Scientist: A helix tyrosine, with several nanobody side chains gathered around it, marks this site on glutamyl-tRNA synthetase from Lactobacillaceae.

The target is: MPYKLKVKTDGKETIYERKEAPMLENLLDALKVQRQEIVMYSDPKKLPTDKDNERLLSLRAEFAANFWKNGLTKKDVLSGVTAIEGLTSIVNAINETLGSPLSEDDLEEKKDNEKPKK

The starting nanobody is: EVQVVESGGGLVQPGGSLRLSCAASGFTVPDVDINWGWYRQAPGNQHERVAIILQNGITFYPDSVKGRFTISRDNAKNTGYLQMNSLKSEDTAVYYCAASTAFNPARFYWGQGTQVTVSS

Computed backbone of the complex, before any changes:
Amino acid sequence: MPYKLKVKTDGKETIYERKEAPMLENLLDALKVQRQEIVMYSDPKKLPTDKDNERLLSLRAEFAANFWKNGLTKKDVLSGVTAIEGLTSIVNAINETLGSPLSEDDLEEKKDNEKPKK
Amino acid sequence: EVQVVESGGGLVQPGGSLRLSCAASGFTVPDVDINWGWYRQAPGNQHERVAIILQNGITFYPDSVKGRFTISRDNAKNTGYLQMNSLKSEDTAVYYCAASTAFNPARFYWGQGTQVTVSS
Repeated sequence: MPYKLKVKTDGKETIYERKEAPMLENLLDALKVQRQEIVMYSDPKKLPTDKDNERLLSLRAEFAANFWKNGLTKKDVLSGVTAIEGLTSIVNAINETLGSPLSEDDLEEKKDNEKPKK
Repeated sequence: EVQVVESGGGLVQPGGSLRLSCAASGFTVPDVDINWGWYRQAPGNQHERVAIILQNGITFYPDSVKGRFTISRDNAKNTGYLQMNSLKSEDTAVYYCAASTAFNPARFYWGQGTQVTVSS
């Protein structure tokens, strides 16, 4: 915190900022993202498709618009947020909203999901 | 260029164990967590995913391997692992590692496969 998202619209870059914690409405959106991930991998005989990826991206954009507010629309997110840096900001906000065990140390290492060897 | 390389396959007796390893390199965003998947295919059969671990820690196993196979990872080494215990003859297959980023999960990078044979 605060949460920041860079969005480019008509050649201009705006930094959207959220200083307050995620609210229950944000949790509802984050759970939709999580459910899509679960659905994409529920059938072990199928590979994820481009449609699955599009749904996931759409739900992430919807989360972002409702999370950062201030006139930000889903369309603005899809057209103005960068695919790596910007999308990382959205995914991190979703994970924090879900109450993931991710922390500053976890995010910096990207390895706290790794358990000690048995 | 992204490269994925498996190791650890071989011949084992029924009831035995093997540990497969998968090393990935060349991802353009080195601080991005990887989704790790393991797939297998026996002659004449459709491929089947036997384990996946997502960047956020969520895992999936089909009933055929649940309780016997365990997926894990070491993100510092960009390495995924599959521990296979209580192996059965029906586990005989070529095993493939698949890796993708959380941001493009439909774009898998595949290894060449490693043979696992469970036989007396």

How do they meet?

Colleague: Numbering each chain sequentially, rather than by an antibody scheme, that tyrosine is target Y41. Binder R49, I52, L54 and F60 surround it, while CDR3 reaches neighbouring helices. All structures and binding effects here are computed, not measured.

Scientist: The first candidate carries binder mutations F60Y and A102R. F60 in CDR2 rests on target I38 and Y41, and the backbone of A102 in CDR3 hydrogen-bonds to target R60. Does it retain less affinity than the start?

Colleague: Yes, far less is predicted, so the start remains our baseline. No reliable pose emerges to show why.

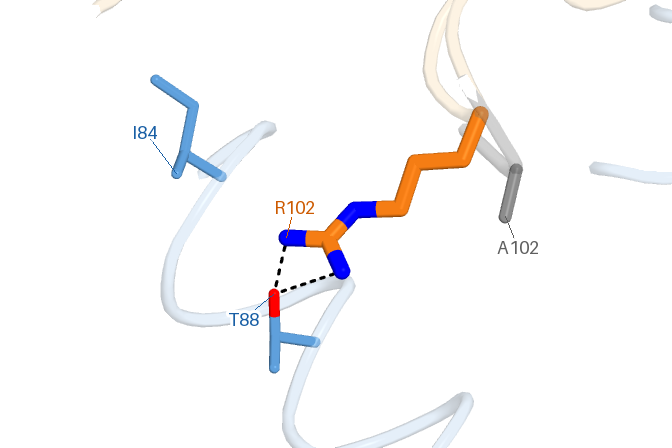
A102R near target I84 and T88, with the old side chain gray, the new one orange and target residues blue. Only one of the repeated predictions is pictured each time, with dashes for its possible hydrogen bonds; the discussion ignores those that don't recur across predictions.

Scientist: D33 in CDR1 has no stable target contact. Would swapping the baseline for D33K improve our hit?

Colleague: Yes, a predicted improvement, and it becomes the baseline. K33 hydrogen-bonds to target N92, probably helped by lysine's longer reach. The pose shifts, costing binder R49 its backbone bond to target P44, and binder P62 its packing there.

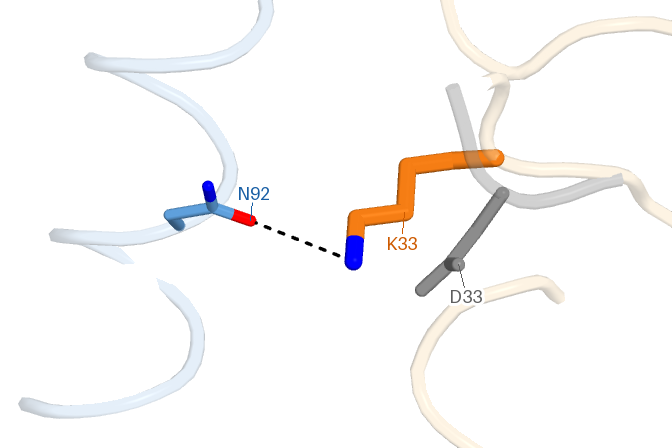
D33K beside target N92, with the old binder overlaid on the new pose.

Scientist: Binder T28 in CDR1 grazes target I84, and L54 in CDR2 lies against target Y41. Would T28D with L54Q be a stronger or weaker candidate?

Colleague: Much weaker, the prediction suggests. D28 finds no steady partner, while Q54 contacts target E37 and Y41 and hydrogen-bonds to the E37 backbone. Burying a polar amide in leucine's place may cost more than that bond repays, though either mutation could be responsible.

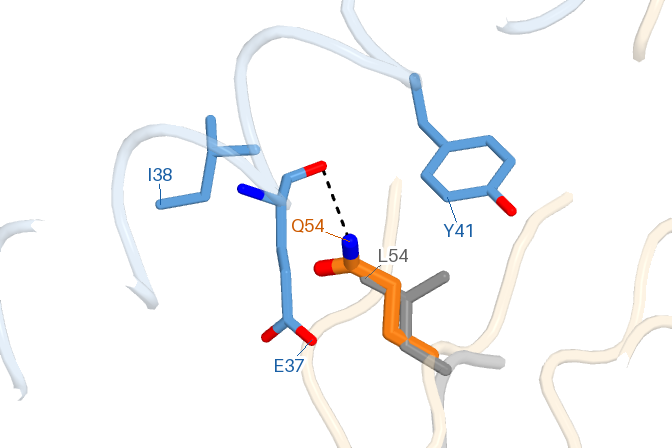
L54Q among target E37, I38 and Y41.

Scientist: Q55 in CDR2 hydrogen-bonds to target E37 and N95, and F103 in CDR3 sits on target I84 and L87. Would Q55Y with F103E bind less well than the baseline?

Colleague: Yes, less well, as modelled. In a shifted pose, Y55 bonds to and rests on target E37. E103 touches target L87 and hydrogen-bonds to T88 and, through its backbone, R60. A carboxylate probably suits this greasy patch poorly, but its effect isn't isolated.

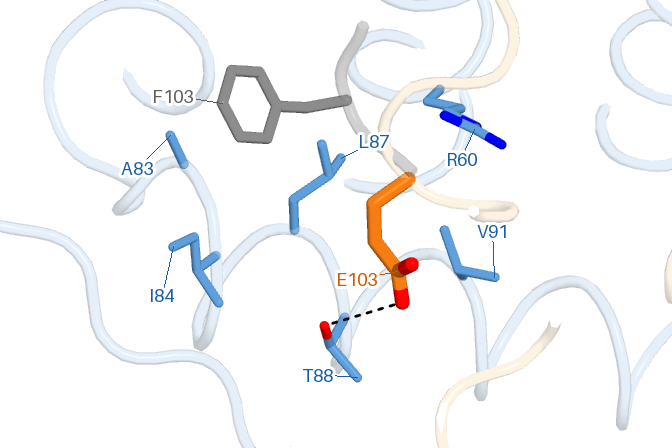
F103E with target R60, A83, I84, L87, T88 and V91.

Scientist: D31 in CDR1 lacks a steady contact, whereas N56 in CDR2 hydrogen-bonds to target E37. Does D31N with N56V retain less affinity?

Colleague: Yes, it is predicted to retain less. N31 only brushes target T88, and V56 skims target E37, N95, L98 and P101. Valine's side chain cannot hydrogen-bond, which may contribute.

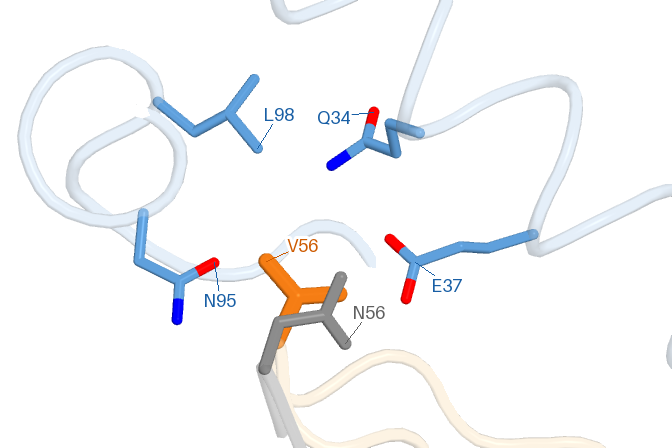
N56V near target Q34, E37, N95 and L98.

Scientist: Consider L54V with P105L. Binder L54 meets target Y41, while P105 in CDR3 nestles against target M40 and N53, its backbone bonding to Y41. Would this swap improve our hit?

Colleague: No, a large predicted setback, with no dependable pose. Shortening residue 54 might weaken packing, and losing proline might loosen CDR3, but both are conjecture.

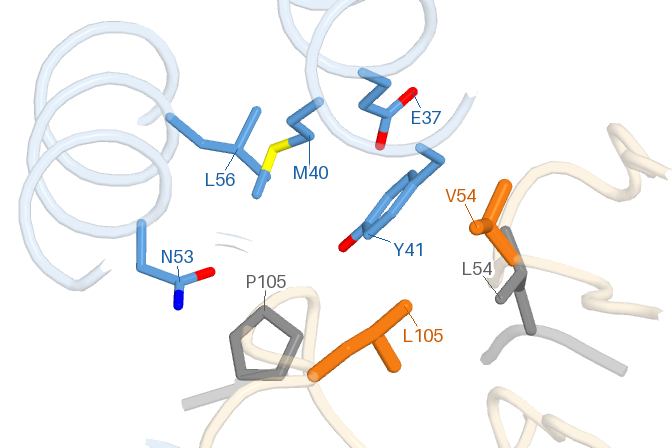
P105L and L54V with target E37, M40, Y41, N53 and L56.

Scientist: Binder F60 now touches target I38, Y41 and S42. Would F60Y alone make a stronger or weaker candidate?

Colleague: Weaker, by the computation. Y60 keeps target I38 and Y41 but loses S42 as the pose shifts, although binder R49 regains its backbone bond to target P44. The added hydroxyl gains no target hydrogen bond and may be awkward to accommodate.

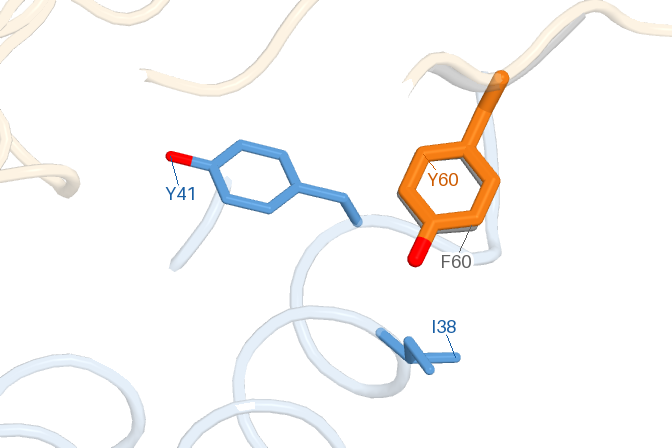
F60Y beside target I38 and Y41, with the old binder overlaid on the new pose.

Scientist: Would F60I, replacing that same ring, bind less well than the baseline?

Colleague: No, it is expected to bind better, and it carries forward. I60 contacts only target I38, but binder R49's backbone bond and binder P62's packing both return at target P44. A smaller hydrophobic side chain may let the nearby framework settle.

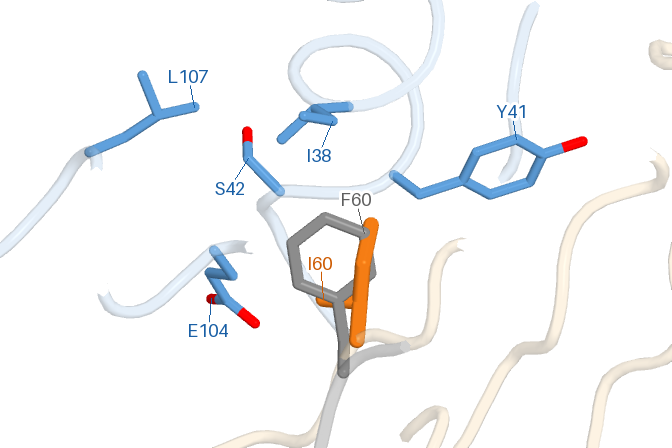
F60I with target I38, Y41, S42, E104 and L107.

Scientist: Binder Q55 now hydrogen-bonds to target N95, and T101 in CDR3 has no lasting contact. Does Q55H with T101S retain less affinity?

Colleague: No, it holds more in the prediction, and both join the baseline. H55 hydrogen-bonds to target E37, while S101 still has no steady partner. The pose shifts, and binder F103 gains target T88 and V91. That fuller packing may explain the gain, though neither mutation can claim it alone.

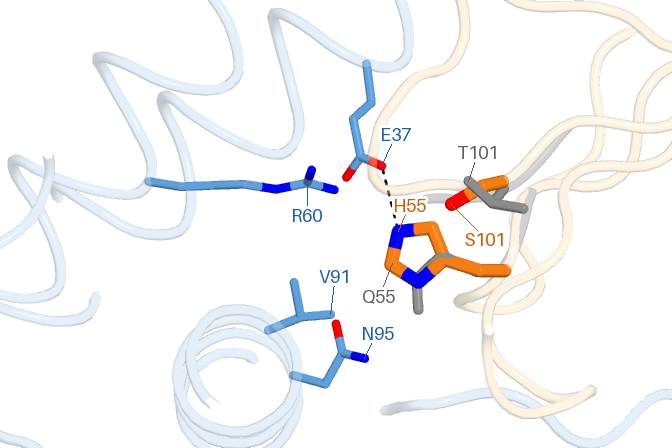
Q55H and T101S with target E37, R60, V91 and N95, the old binder overlaid on the new pose.

Scientist: I53 in CDR2 makes no consistent contact, and N104 in CDR3 hydrogen-bonds to target N53. Would moving to I53L with N104R improve our hit?

Colleague: No, a computed setback. L53 stays unengaged, and R104 merely grazes target N53. Arginine may be too long to reproduce asparagine's bond, though L53 could also disturb the binder internally.

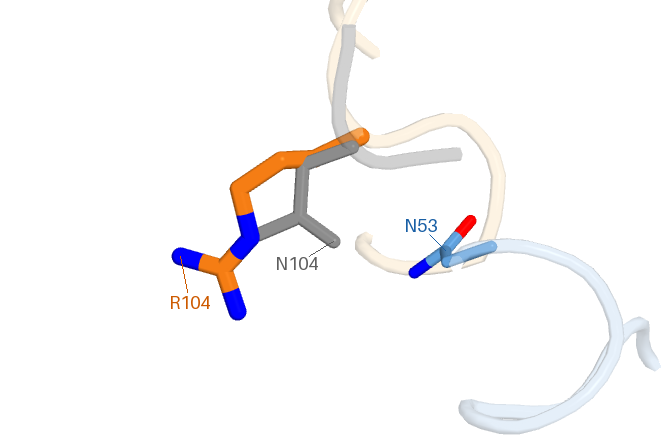
N104R beside target N53.

Scientist: Binder I60 rests on target I38, and binder A102 has its backbone bond to target R60. Is I60F with A102Y a stronger or weaker candidate?

Colleague: Far weaker, as modelled. F60 touches target I38, Y41 and E104. Y102 keeps the backbone bond, hydrogen-bonds to target T88 and meets V91. The shifted pose adds other contacts too, but binder R49 loses its bonds to the backbone of target D43 and K46, and binder K33 leaves target V91. The larger rings may gain contacts at the expense of overall fit.

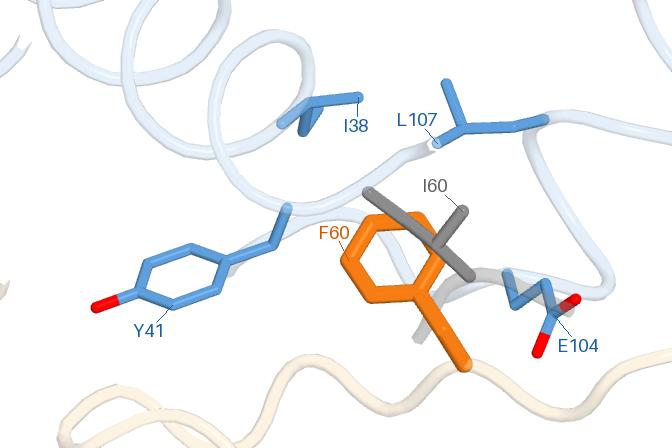
I60F with target I38, Y41, E104 and L107.

Scientist: Binder D31 still lacks a partner, while F108 in CDR3 covers target L47 and P48. Would D31P with F108L bind less well?

Colleague: No, better binding is predicted, making this the baseline. L108 keeps target P48, and binder H47 picks up target L47, though binder K33 loses target V91. P31 makes no steady contact. Proline may stiffen CDR1, or leucine may leave room for the framework; the pair cannot tell us which.

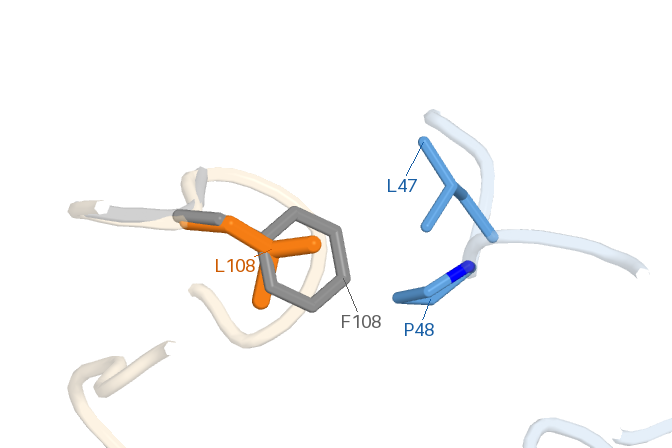
F108L beside target L47 and P48, with the old binder overlaid on the new pose.

Scientist: Binder L54 now lies against target E37 and Y41, and binder P105 against target M40, N53 and L56. Does L54Y with P105Y retain less affinity?

Colleague: Yes, far less by prediction, and no trustworthy pose results. These snug positions may lack room for two aromatic rings, or the loop may need its proline.

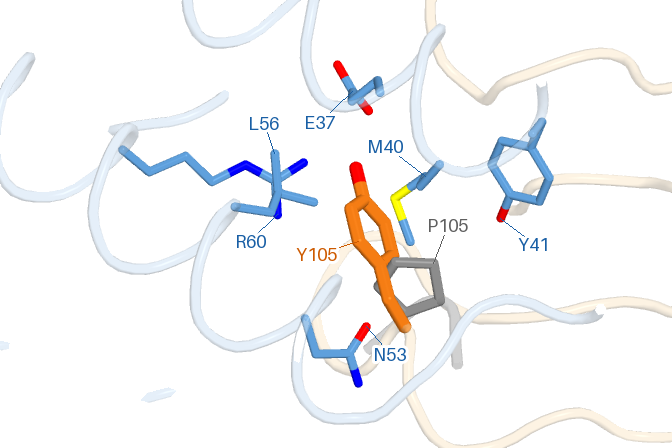
P105Y with target E37, M40, Y41, N53, L56 and R60, the variant overlaid on the earlier design's pose.

Scientist: Binder K33 bonds to target N92. A106 in CDR3 touches target P48, T49 and N53, with a backbone bond to N53. Would K33F with A106S improve our hit?

Colleague: No, it's a lateral change in predicted binding, so the baseline stays. F33 trades the hydrogen bond for packing against target T88 and V91. S106 keeps target T49 and bonds to D50, while binder L108 gains target L47. Gains and losses plausibly cancel.

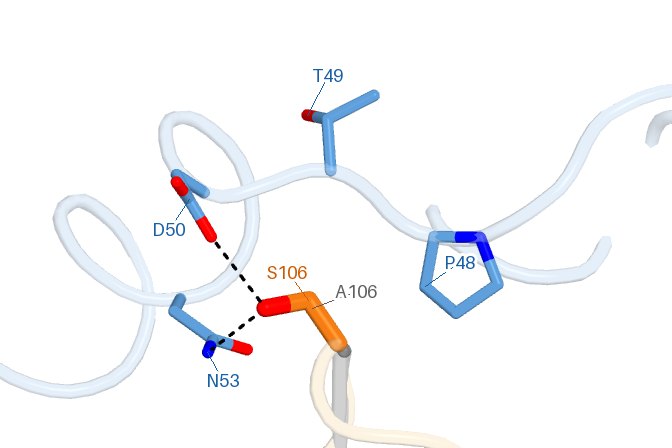
A106S among target P48, T49, D50 and N53.

Scientist: V32 in CDR1 leans on target D106, and binder H55 bonds to target E37. Would V32A with H55Y be stronger or weaker?

Colleague: Neither; it is modelled as equivalent and isn't kept. A32 scarcely reaches target D105 and D106. Y55 preserves the E37 bond and lies against target E37 and V91. Binder K33 also gains target V91, and binder N56 bonds to E37. These additions may offset the lost valine packing.

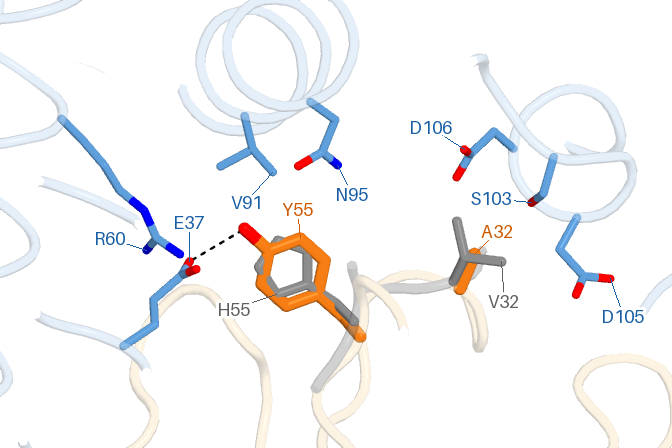
H55Y and V32A with target E37, R60, V91, N95, S103, D105 and D106.

Scientist: P30 in CDR1 has no steady contact, while binder F103 spans target I84, L87, T88 and V91. Would P30Q with F103Y bind less well?

Colleague: No, about as well in the prediction, leaving the baseline unchanged. Q30 finds no partner, Y103 keeps the packing and hydrogen-bonds to target T88, and binder K33 gains target V91. The ring probably matters more than the hydroxyl.

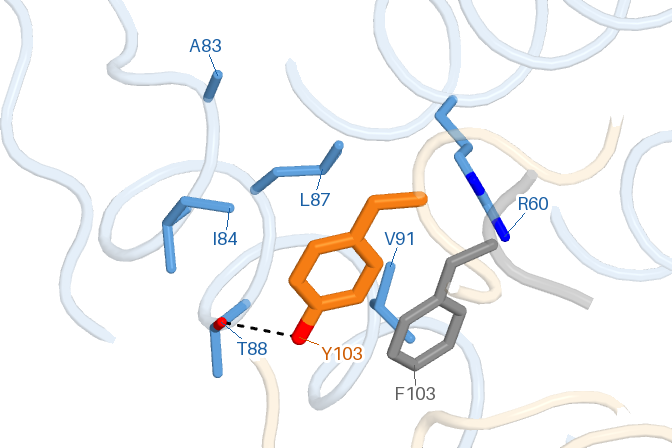
F103Y with target R60, A83, I84, L87, T88 and V91.

Scientist: Does P30T alone, at that same unengaged position, retain less affinity?

Colleague: No, predicted affinity is about the same, and the baseline stands. T30 has no stable contact either, which likely explains the tolerance, although binder K33 again picks up target V91.

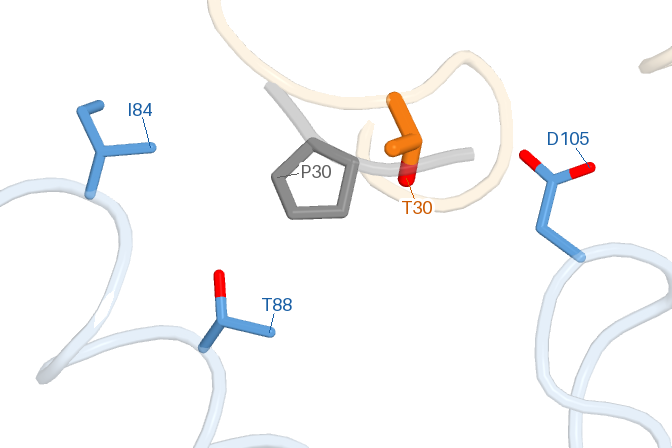
P30T near target I84, T88 and D105.

Scientist: Which candidate ranks highest overall?

Colleague: The one carrying D31P, D33K, Q55H, F60I, T101S and F108L. It has a confidently modelled interface and is predicted to bind far better than the start.

Its sequence is: EVQVVESGGGLVQPGGSLRLSCAASGFTVPPVKINWGWYRQAPGNQHERVAIILHNGITIYPDSVKGRFTISRDNAKNTGYLQMNSLKSEDTAVYYCAASSAFNPARLYWGQGTQVTVSS

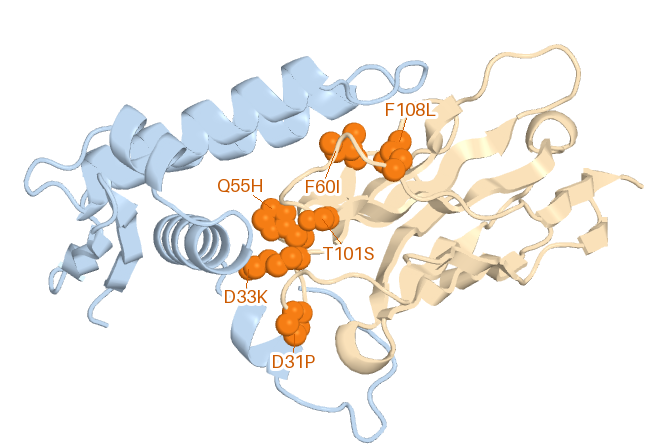
The whole final complex, with the target pale blue, the binder pale orange and side chains that differ from the start as orange spheres.

Scientist: What does this target want from a binder?

Colleague: The predictions favor aliphatic side chains at binder 52, 54 and 60 around target I38 and Y41. At 60, isoleucine outranks phenylalanine, which outranks tyrosine. In the framework, binder R49 bonds to the target backbone, while binder Y39, H47 and W110 gather around target L47.

In CDR3, they favor an aromatic ring at 103 on the target's I84 to V91 patch, with compact A102, N104 and P105 beside it and L108 on target P48. They also favor hydrogen-bonding partners for target N92 and E37, supplied by binder K33 and H55, though aromatic replacements there hold level in paired changes. Binder position 30 appears permissive.

They disfavor bulk at binder 102, charge at 103 or 104, valine at 56, and replacing L54 or P105. Those cautions all come from paired mutations, so the single changes D33K and F60I offer firmer guidance.